How does a small protein grip a surface that mixes grease with charge? On Csm2, a type III-A CRISPR-associated protein from Thermodesulfobacteriota, our site is a set of helices where alanines, leucines and tyrosines lie among lysines, arginines and acidic residues. Covering the nonpolar groups means taking water away from their charged neighbours too.

Here is the target: MSACEFEKEIDAIIVQGDPKTLVRVAEQIAGRMTPKRRDGRVDEGSSVTTSQIRNIYGTSKTIQMKLKKDNIAEMFGRLVLLKPKMAYADGRVNKGSSQDRAKVPGFKTLVECLSHAIDLADGREERMKRFFDFFEAILAYHKAEGGK

And here is our starting minibinder, 75 residues long: MAKLSEKYEEEFAKLFLERMRESRKDYAEKYKKALPANDDDDDDDDDELEFAIFNKLGQIFEDIKQEFLEKLKKQ

Predicted structure:
């Protein structure tokens, strides 16, 4: 069952801790989040915005800041619950019309990749830390590529 | 951007991750103060903090890019 675009690369990021793959895939996901028009400008109408990410990122950051060696299982439980929260957010972002094309396809890409990364973290502290690094790298590239 | 050699790509990735981790100290105190904000309540009170964090992430990327380019010039 395919989990997402970049499925094998996310395995390398989360399970193996490969920093080169982390940075490369974060840039690629950010590119999906900021599609360009033919003139090279960001297509803002189909791009992911900071407000669309904010709730998800805030939840992730809270977990990250509370994570300690004596609460790893609890924090992973909260991270797993981010998956349905992200799926709900994707539904709200991409259910604007009766058409069968996603309005903001980069948001779906983001949600699916993060959901797969959470599954791979599997309650292991070092992998959860790699998930947080991955998410933050995506957002840094998103902002650098003109995300609003 | 031109494709970098594998050596430079690894160096860039390590520097980027290091600086991202360092930057967390800059905003961790502010974010911990905002943690008691209600779970699913109004996001308006947190907009300024999260906007500042996103801008900081963009600044980190640009700073690291400049540092890496300076290292390449000294080769």
């Amino acid at each position: 069952m395919s989990a997402c675009e970049f499925e094998k690369e996310i395995d390398a990021i989360i399970v193996q801790g490969d920093p080169k793959t982390l940075v490369r895939v974060a840039e690629q996901i950010a590119g999906r989040m900021t599609p360009k028009r033919r003139d090279g400008r960001v297509d803002e109408g189909s791009s992911v915005t900071t407000s669309q990410i904010r709730n998800i990122y805030g939840t992730s950051k809270t977990i990250q800041m509370k994570l300690k060696k004596d609460n790893i299982a609890e924090m992973f439980g909260r991270l797993v619950l981010l998956k349905p929260k992200m799926a709900y957010a994707d539904g709200r972002v991409n259910k604007g019309s009766s058409q069968d094309r996603a309005k903001v396809p980069g948001f779906k890409t983001l949600v699916e990749c993060l959901s797969h990364a959470i599954d791979l973290a599997d309650g292991r502290e070092e992998r959860m830390k790699r998930f947080f690094d991955f998410f933050e790298a995506i957002l840094a590239y998103h902002k650098a590529e003109g995300g609003k | 951007m031109a494709k970098l050699s594998e050596k430079y790509e690894e160096e860039f990735a390590k520097l980027f991750l290091e600086r991202m981790r360092e930057s967390r100290k800059d905003y961790a105190e502010k974010y911990k103060k905002a943690l008691p904000a209600n779970d699913d309540d109004d996001d308006d009170d947190d907009d300024e903090l999260e906007f500042a964090i996103f801008n900081k992430l963009g600044q980190i990327f640009e700073d690291i890019k400049q540092e890496f380019l300076e290292k390449l010039k000294k080769q």

Every structure and binding effect we discuss is computed, not measured. At each step, a script makes replacements in the best binder so far, which we call the reference.

## Step 1: Position 61

We begin with F61L in the binder's second helix. The starting design has no reliable pose, so we cannot say what F61 touches. The variant shows a large gain in predicted affinity and becomes the reference. L61 rests against the target's A140 and Y141, where leucine may fit more easily than a rigid ring.

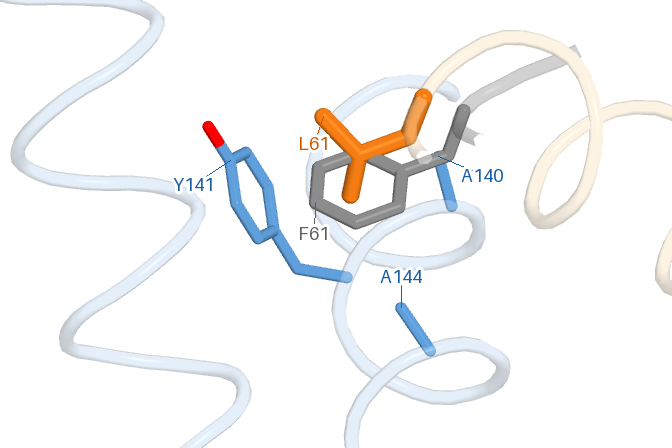
F61L beside target A140, Y141 and A144, with the old side chain gray, the new one orange and target residues blue. Dashes in these pictures mark polar contacts in a single prediction; the text counts only contacts that most of the models share.

## Step 2: Both helices

Next comes M20I/F51D/N55D. M20 lies against target E136 and A137, F51 has no lasting partner, and N55 hydrogen-bonds to target K143. In this binder, the trio boosts predicted binding, and we keep it. I20 covers the same residues, while D51 and D55 form salt bridges with target R54 and K143. Charge pairing plausibly helps, though we cannot divide the credit.

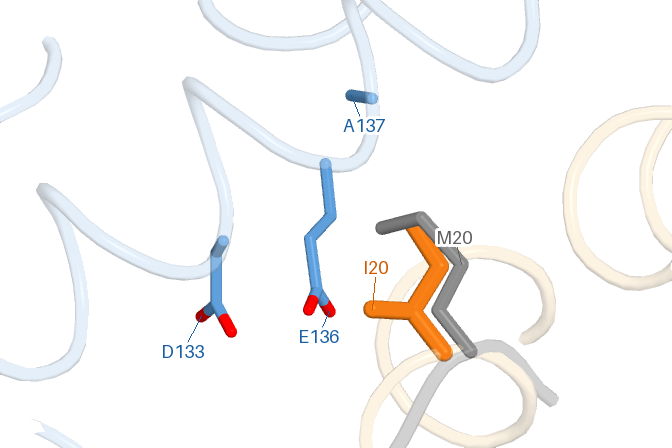
M20I beside target D133, E136 and A137.

## Step 3: Loop and second helix

In D40L/D45V/G58S, neither aspartate has a steady contact, and G58 grazes target A140 and K143. The modelled binder performs about like the reference, which stays. S58 leans on target K143, while L40 and V45 find no partner, so the interface probably gains little.

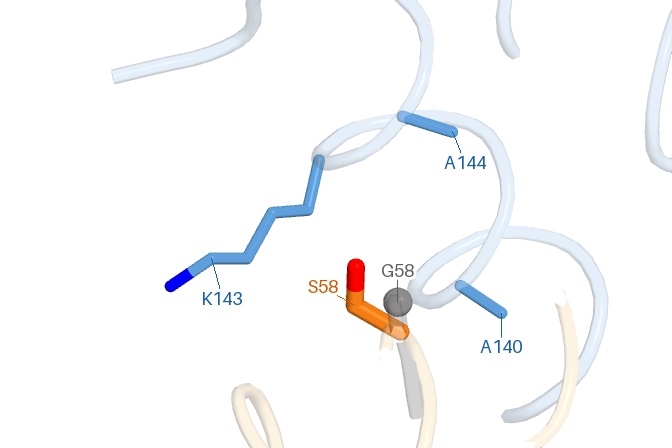
G58S beside target A140, K143 and A144.

## Step 4: Positions 37, 40 and 73

A37G/D40E/K73A changes two loop residues and one near the binder's end, none in steady contact with Csm2. The variant is expected to bind much as before, and we leave it behind. The new residues make no lasting contact either, which likely explains the result.

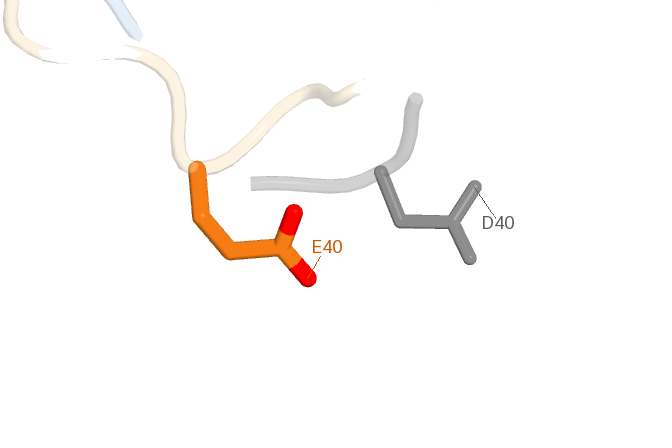
D40E, with the old binder laid onto the new pose and no target residue near enough to draw.

## Step 5: Positions 24, 40 and 57

Now consider R24E/D40Q/L57N. R24, in the first helix, forms salt bridges with target D133 and E136 and touches Q64 and F132, close to the like-charged K61. Binder L57 covers target E136 and A140, and D40 has no partner. The prediction is severely impaired binding, with no dependable pose, so the reference stands. An acid facing acids could be responsible, as could the loss of leucine's packing.

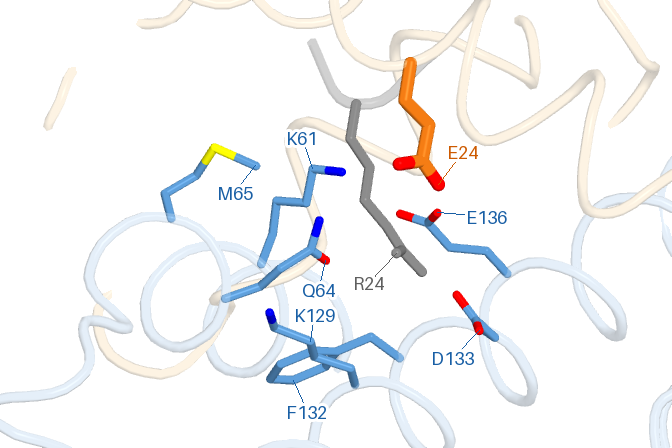
R24E, laid onto the earlier design's pose, near target K61, Q64, F132, D133 and E136.

## Step 6: Three acidic residues

In E10Q/D46K/E50I, E10 touches target K20, D46 has no regular contact, and E50 lies against target R54 and Y57. This variant gains predicted affinity and becomes our reference. I50 keeps the same partners, while Q10 and K46 only brush target K20 and T62, respectively. Binder Y31 also gains a hydrogen bond to T62. Isoleucine may better suit the tyrosine ring and arginine's hydrocarbon stem, but its effect is not isolated here.

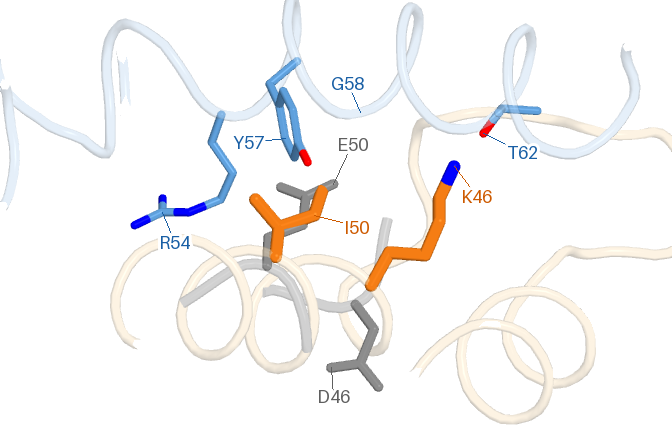
E50I and D46K beside target R54, Y57, G58 and T62.

## Step 7: Two rings and an isoleucine

Take F16L/Y31F/I50K. In the first helix, F16 spans target V23, A137, A140 and Y141, while Y31 lies on target K61 and M65 and hydrogen-bonds to T62 and the G58 backbone. I50 meets target R54 and Y57. Together these replacements reduce predicted binding, and we discard them. L16 reaches only V23, F31 lacks the hydrogen bonds, and K50 trades Y57 for G58. Any of these losses could matter.

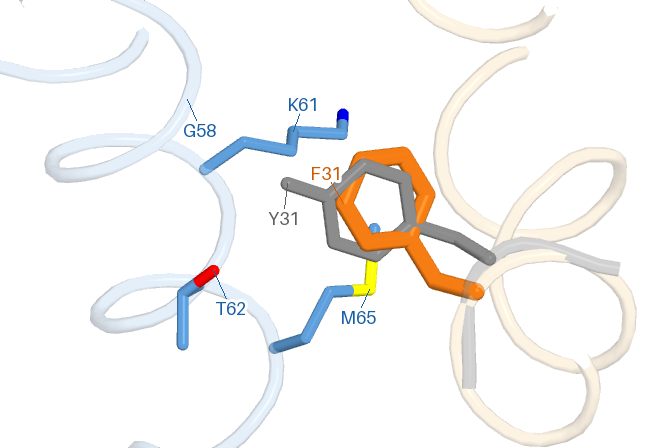
Y31F beside target G58, K61, T62 and M65.

## Step 8: A charge reversal

K14E alters a first-helix residue that just skims target P19. The binder is predicted to perform much like the reference, so K14 stays. Glutamate skims the same proline, suggesting that charge matters little at this edge.

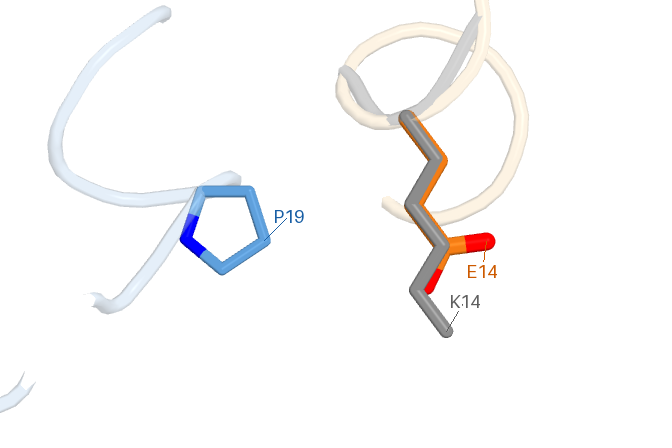
K14E beside target P19.

## Step 9: Three aromatics

F16A/Y27H/Y31L changes F16 on its nonpolar patch and both tyrosines lying on target K61 and M65, of which Y27 also hydrogen-bonds to K61. The variant is expected to bind far more loosely and is dropped. A16 hardly reaches target V23, H27 loses steady contact, and L31 packs without hydrogen bonds. Weakening two patches at once probably explains the size of the loss.

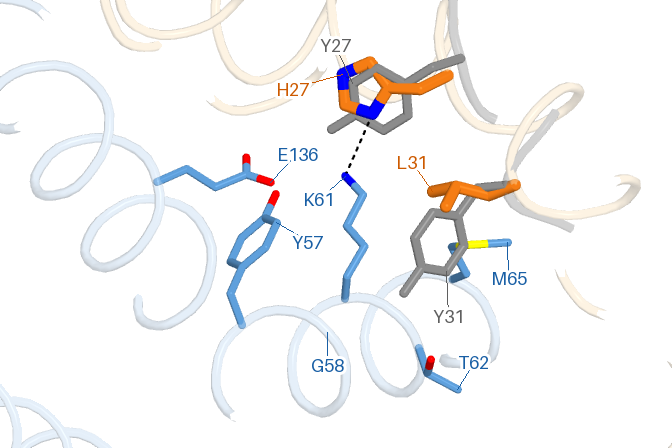
Y31L and Y27H near target G58, K61, T62 and M65.

## Step 10: Positions 17, 31 and 51

In L17Y/Y31M/D51V, L17 nestles among target P19, L22 and D133, Y31 hydrogen-bonds to target G58 and T62, and D51 pairs with target R54. Computed binding is greatly impaired, and we keep the reference. No reliable pose emerges, so crowding at position 17 and lost polar contacts are only candidate explanations.

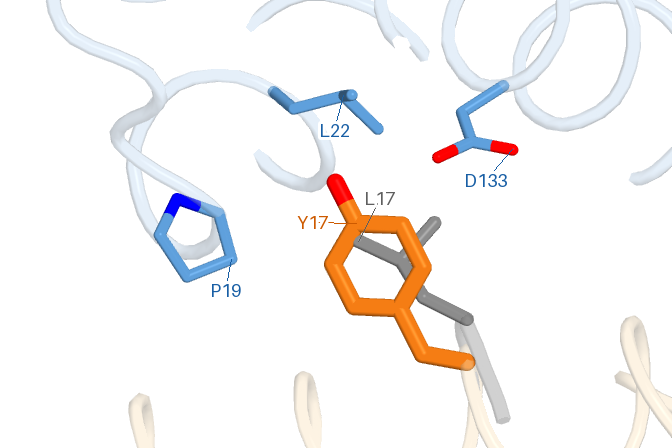
L17Y beside target P19, L22 and D133.

## Step 11: The tyrosines and the loop

Y27H/Y31L/L35F revisits the tyrosines on target K61 and M65 and adds loop residue L35, which touches target T62. The variant loses predicted affinity and is set aside. H27 again disengages and L31 lacks the hydrogen bonds, while F35 meets target G58, K61 and M65. The loss is milder than in step 9, perhaps because F16 remains or because F35 compensates.

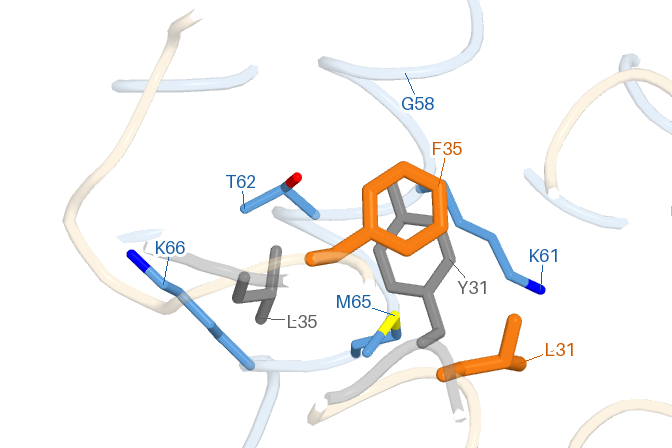
Y31L and L35F near target G58, K61, T62 and M65.

## Step 12: Position 57

L57Y replaces just the leucine lying on target E136 and A140. In this binder, it sharply reduces predicted binding, so leucine stays. The new tyrosine actually reaches further, touching target L139 and hydrogen-bonding to E136 and the target's own Y57. But binder F16, I20 and Y27 each lose an interaction, suggesting that the bulky ring unseats the first helix.

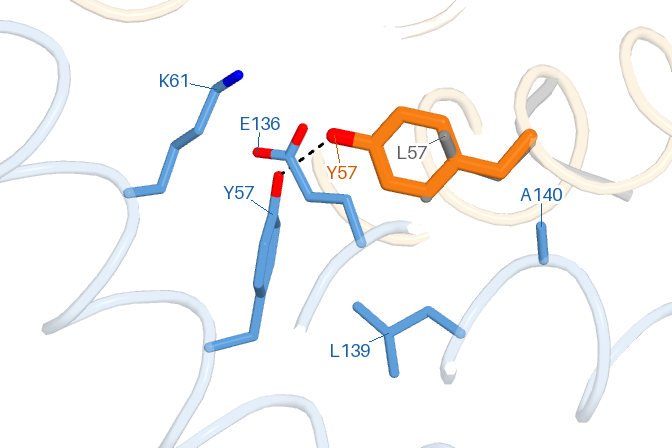
Binder L57Y among target Y57, K61, E136, L139 and A140.

## Step 13: One hydroxyl

Y31F alone removes the hydroxyl that bonds to target T62 and the G58 backbone. The modelled binder underperforms the reference, and we retain tyrosine. F31 still lies on target K61 and M65, but binder Y27 loses its hold on both. The hydroxyl appears to help position this whole stretch of helix.

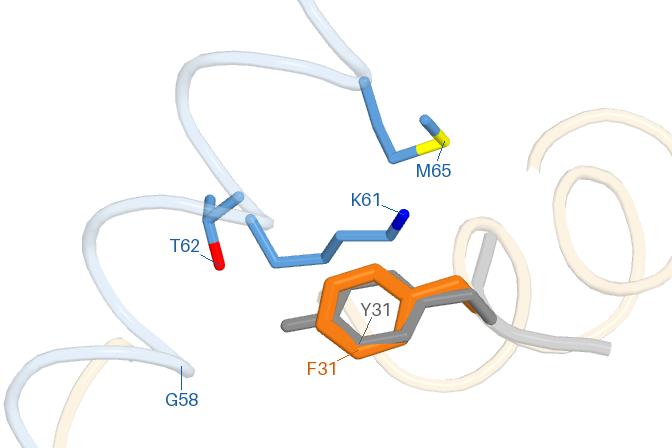
Y31F near target G58, K61, T62 and M65.

## Step 14: Three nonpolar residues

With F16A/L17K/L61D, we change F16 and L61, which share target A140 and Y141, and L17, which touches target P19, L22 and D133. The variant is expected to bind much more weakly and is not kept. It has no trustworthy pose. Removing a ring while putting charges on largely nonpolar surface is a likely cause.

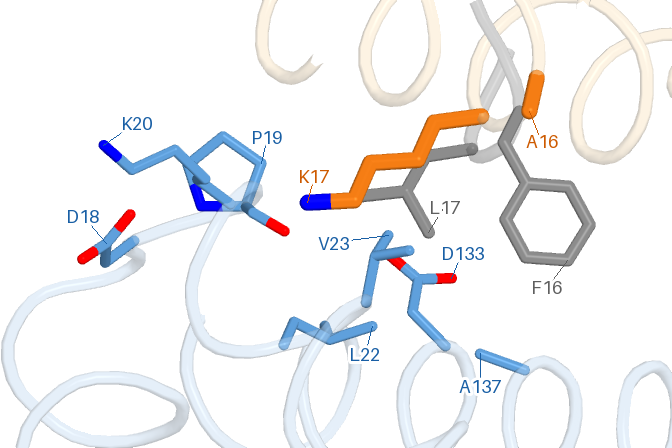
F16A and L17K, laid onto the earlier design's pose, near target P19, L22, V23, D133 and A137.

## Step 15: Along the first helix

In F12W/K14R/F16K, F12 touches target V23, K14 grazes target P19, and F16 covers target V23, A137, A140 and Y141. The prediction is impaired binding, and the reference holds. W12 loses contact, R14 settles on P19, and K16 keeps V23 and hydrogen-bonds to Y141 but leaves both alanines. The new contacts apparently cannot repay the lost aromatic packing.

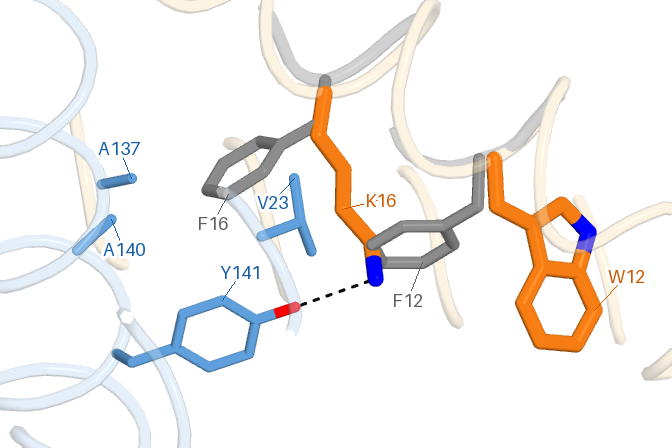
F16K and F12W beside target V23, A137, A140 and Y141.

## Step 16: Position 50

I50T changes the isoleucine resting on target R54 and Y57. The variant shows a loss in predicted affinity, so isoleucine stays. T50 keeps both partners, but binder Y27 disengages from target K61 and M65, a shift the local contacts do not explain. A preference for a sizeable nonpolar side chain would fit the glutamate, lysine and threonine results alike.

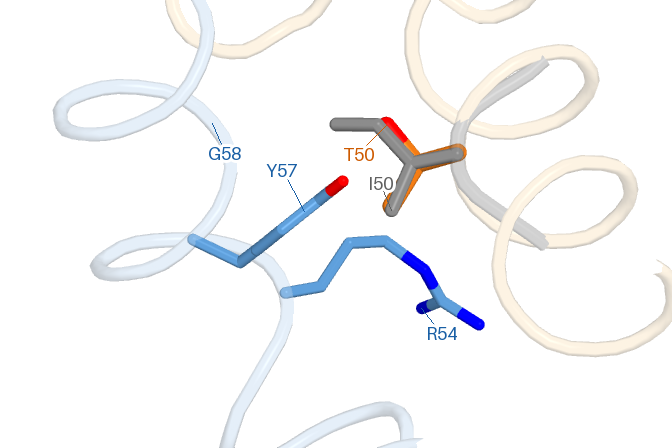
I50T beside target R54, Y57 and G58.

## What this target wants

Our best design comes from step 6. It carries E10Q/M20I/D46K/E50I/F51D/N55D/F61L and is predicted to bind far better than the start, with a confidently modelled interface.

Here is its sequence: MAKLSEKYEQEFAKLFLERIRESRKDYAEKYKKALPANDDDDDDDKDELIDAIFDKLGQILEDIKQEFLEKLKKQ

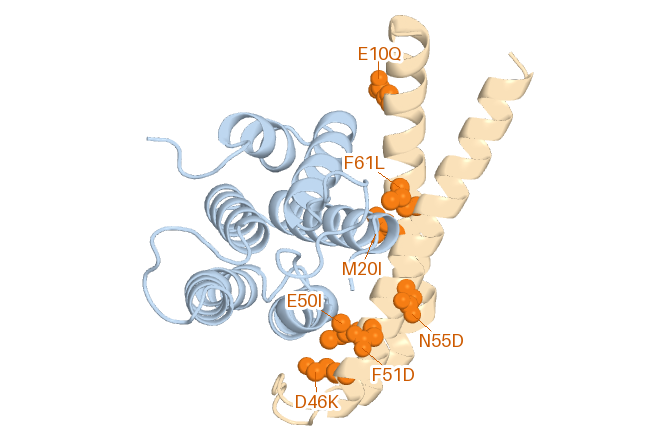
The final complex, with the target pale blue, the binder pale orange and side chains that differ from the start as orange spheres.

The predictions favor a closely fitted nonpolar centre, with binder F16, L17, I20, L57 and L61 covering the target from P19 and V23 across to A137, A140 and Y141. Single replacements support leucine over phenylalanine at 61 and over tyrosine at 57. They also support isoleucine at 50 and tyrosine, with its hydroxyl, at 31, which joins binder Y27 on target K61 and M65.

Around that centre, the favored design pairs its charges: binder R24 with target D133 and E136, binder D51 with target R54, and binder D55 with target K143, although this evidence comes from grouped replacements. Binder positions 14 and 40 look tolerant. The predictions argue against shrinking the contacting aromatics, putting charge on the nonpolar patch, facing acid with acid, and adding bulk where a leucine already fits.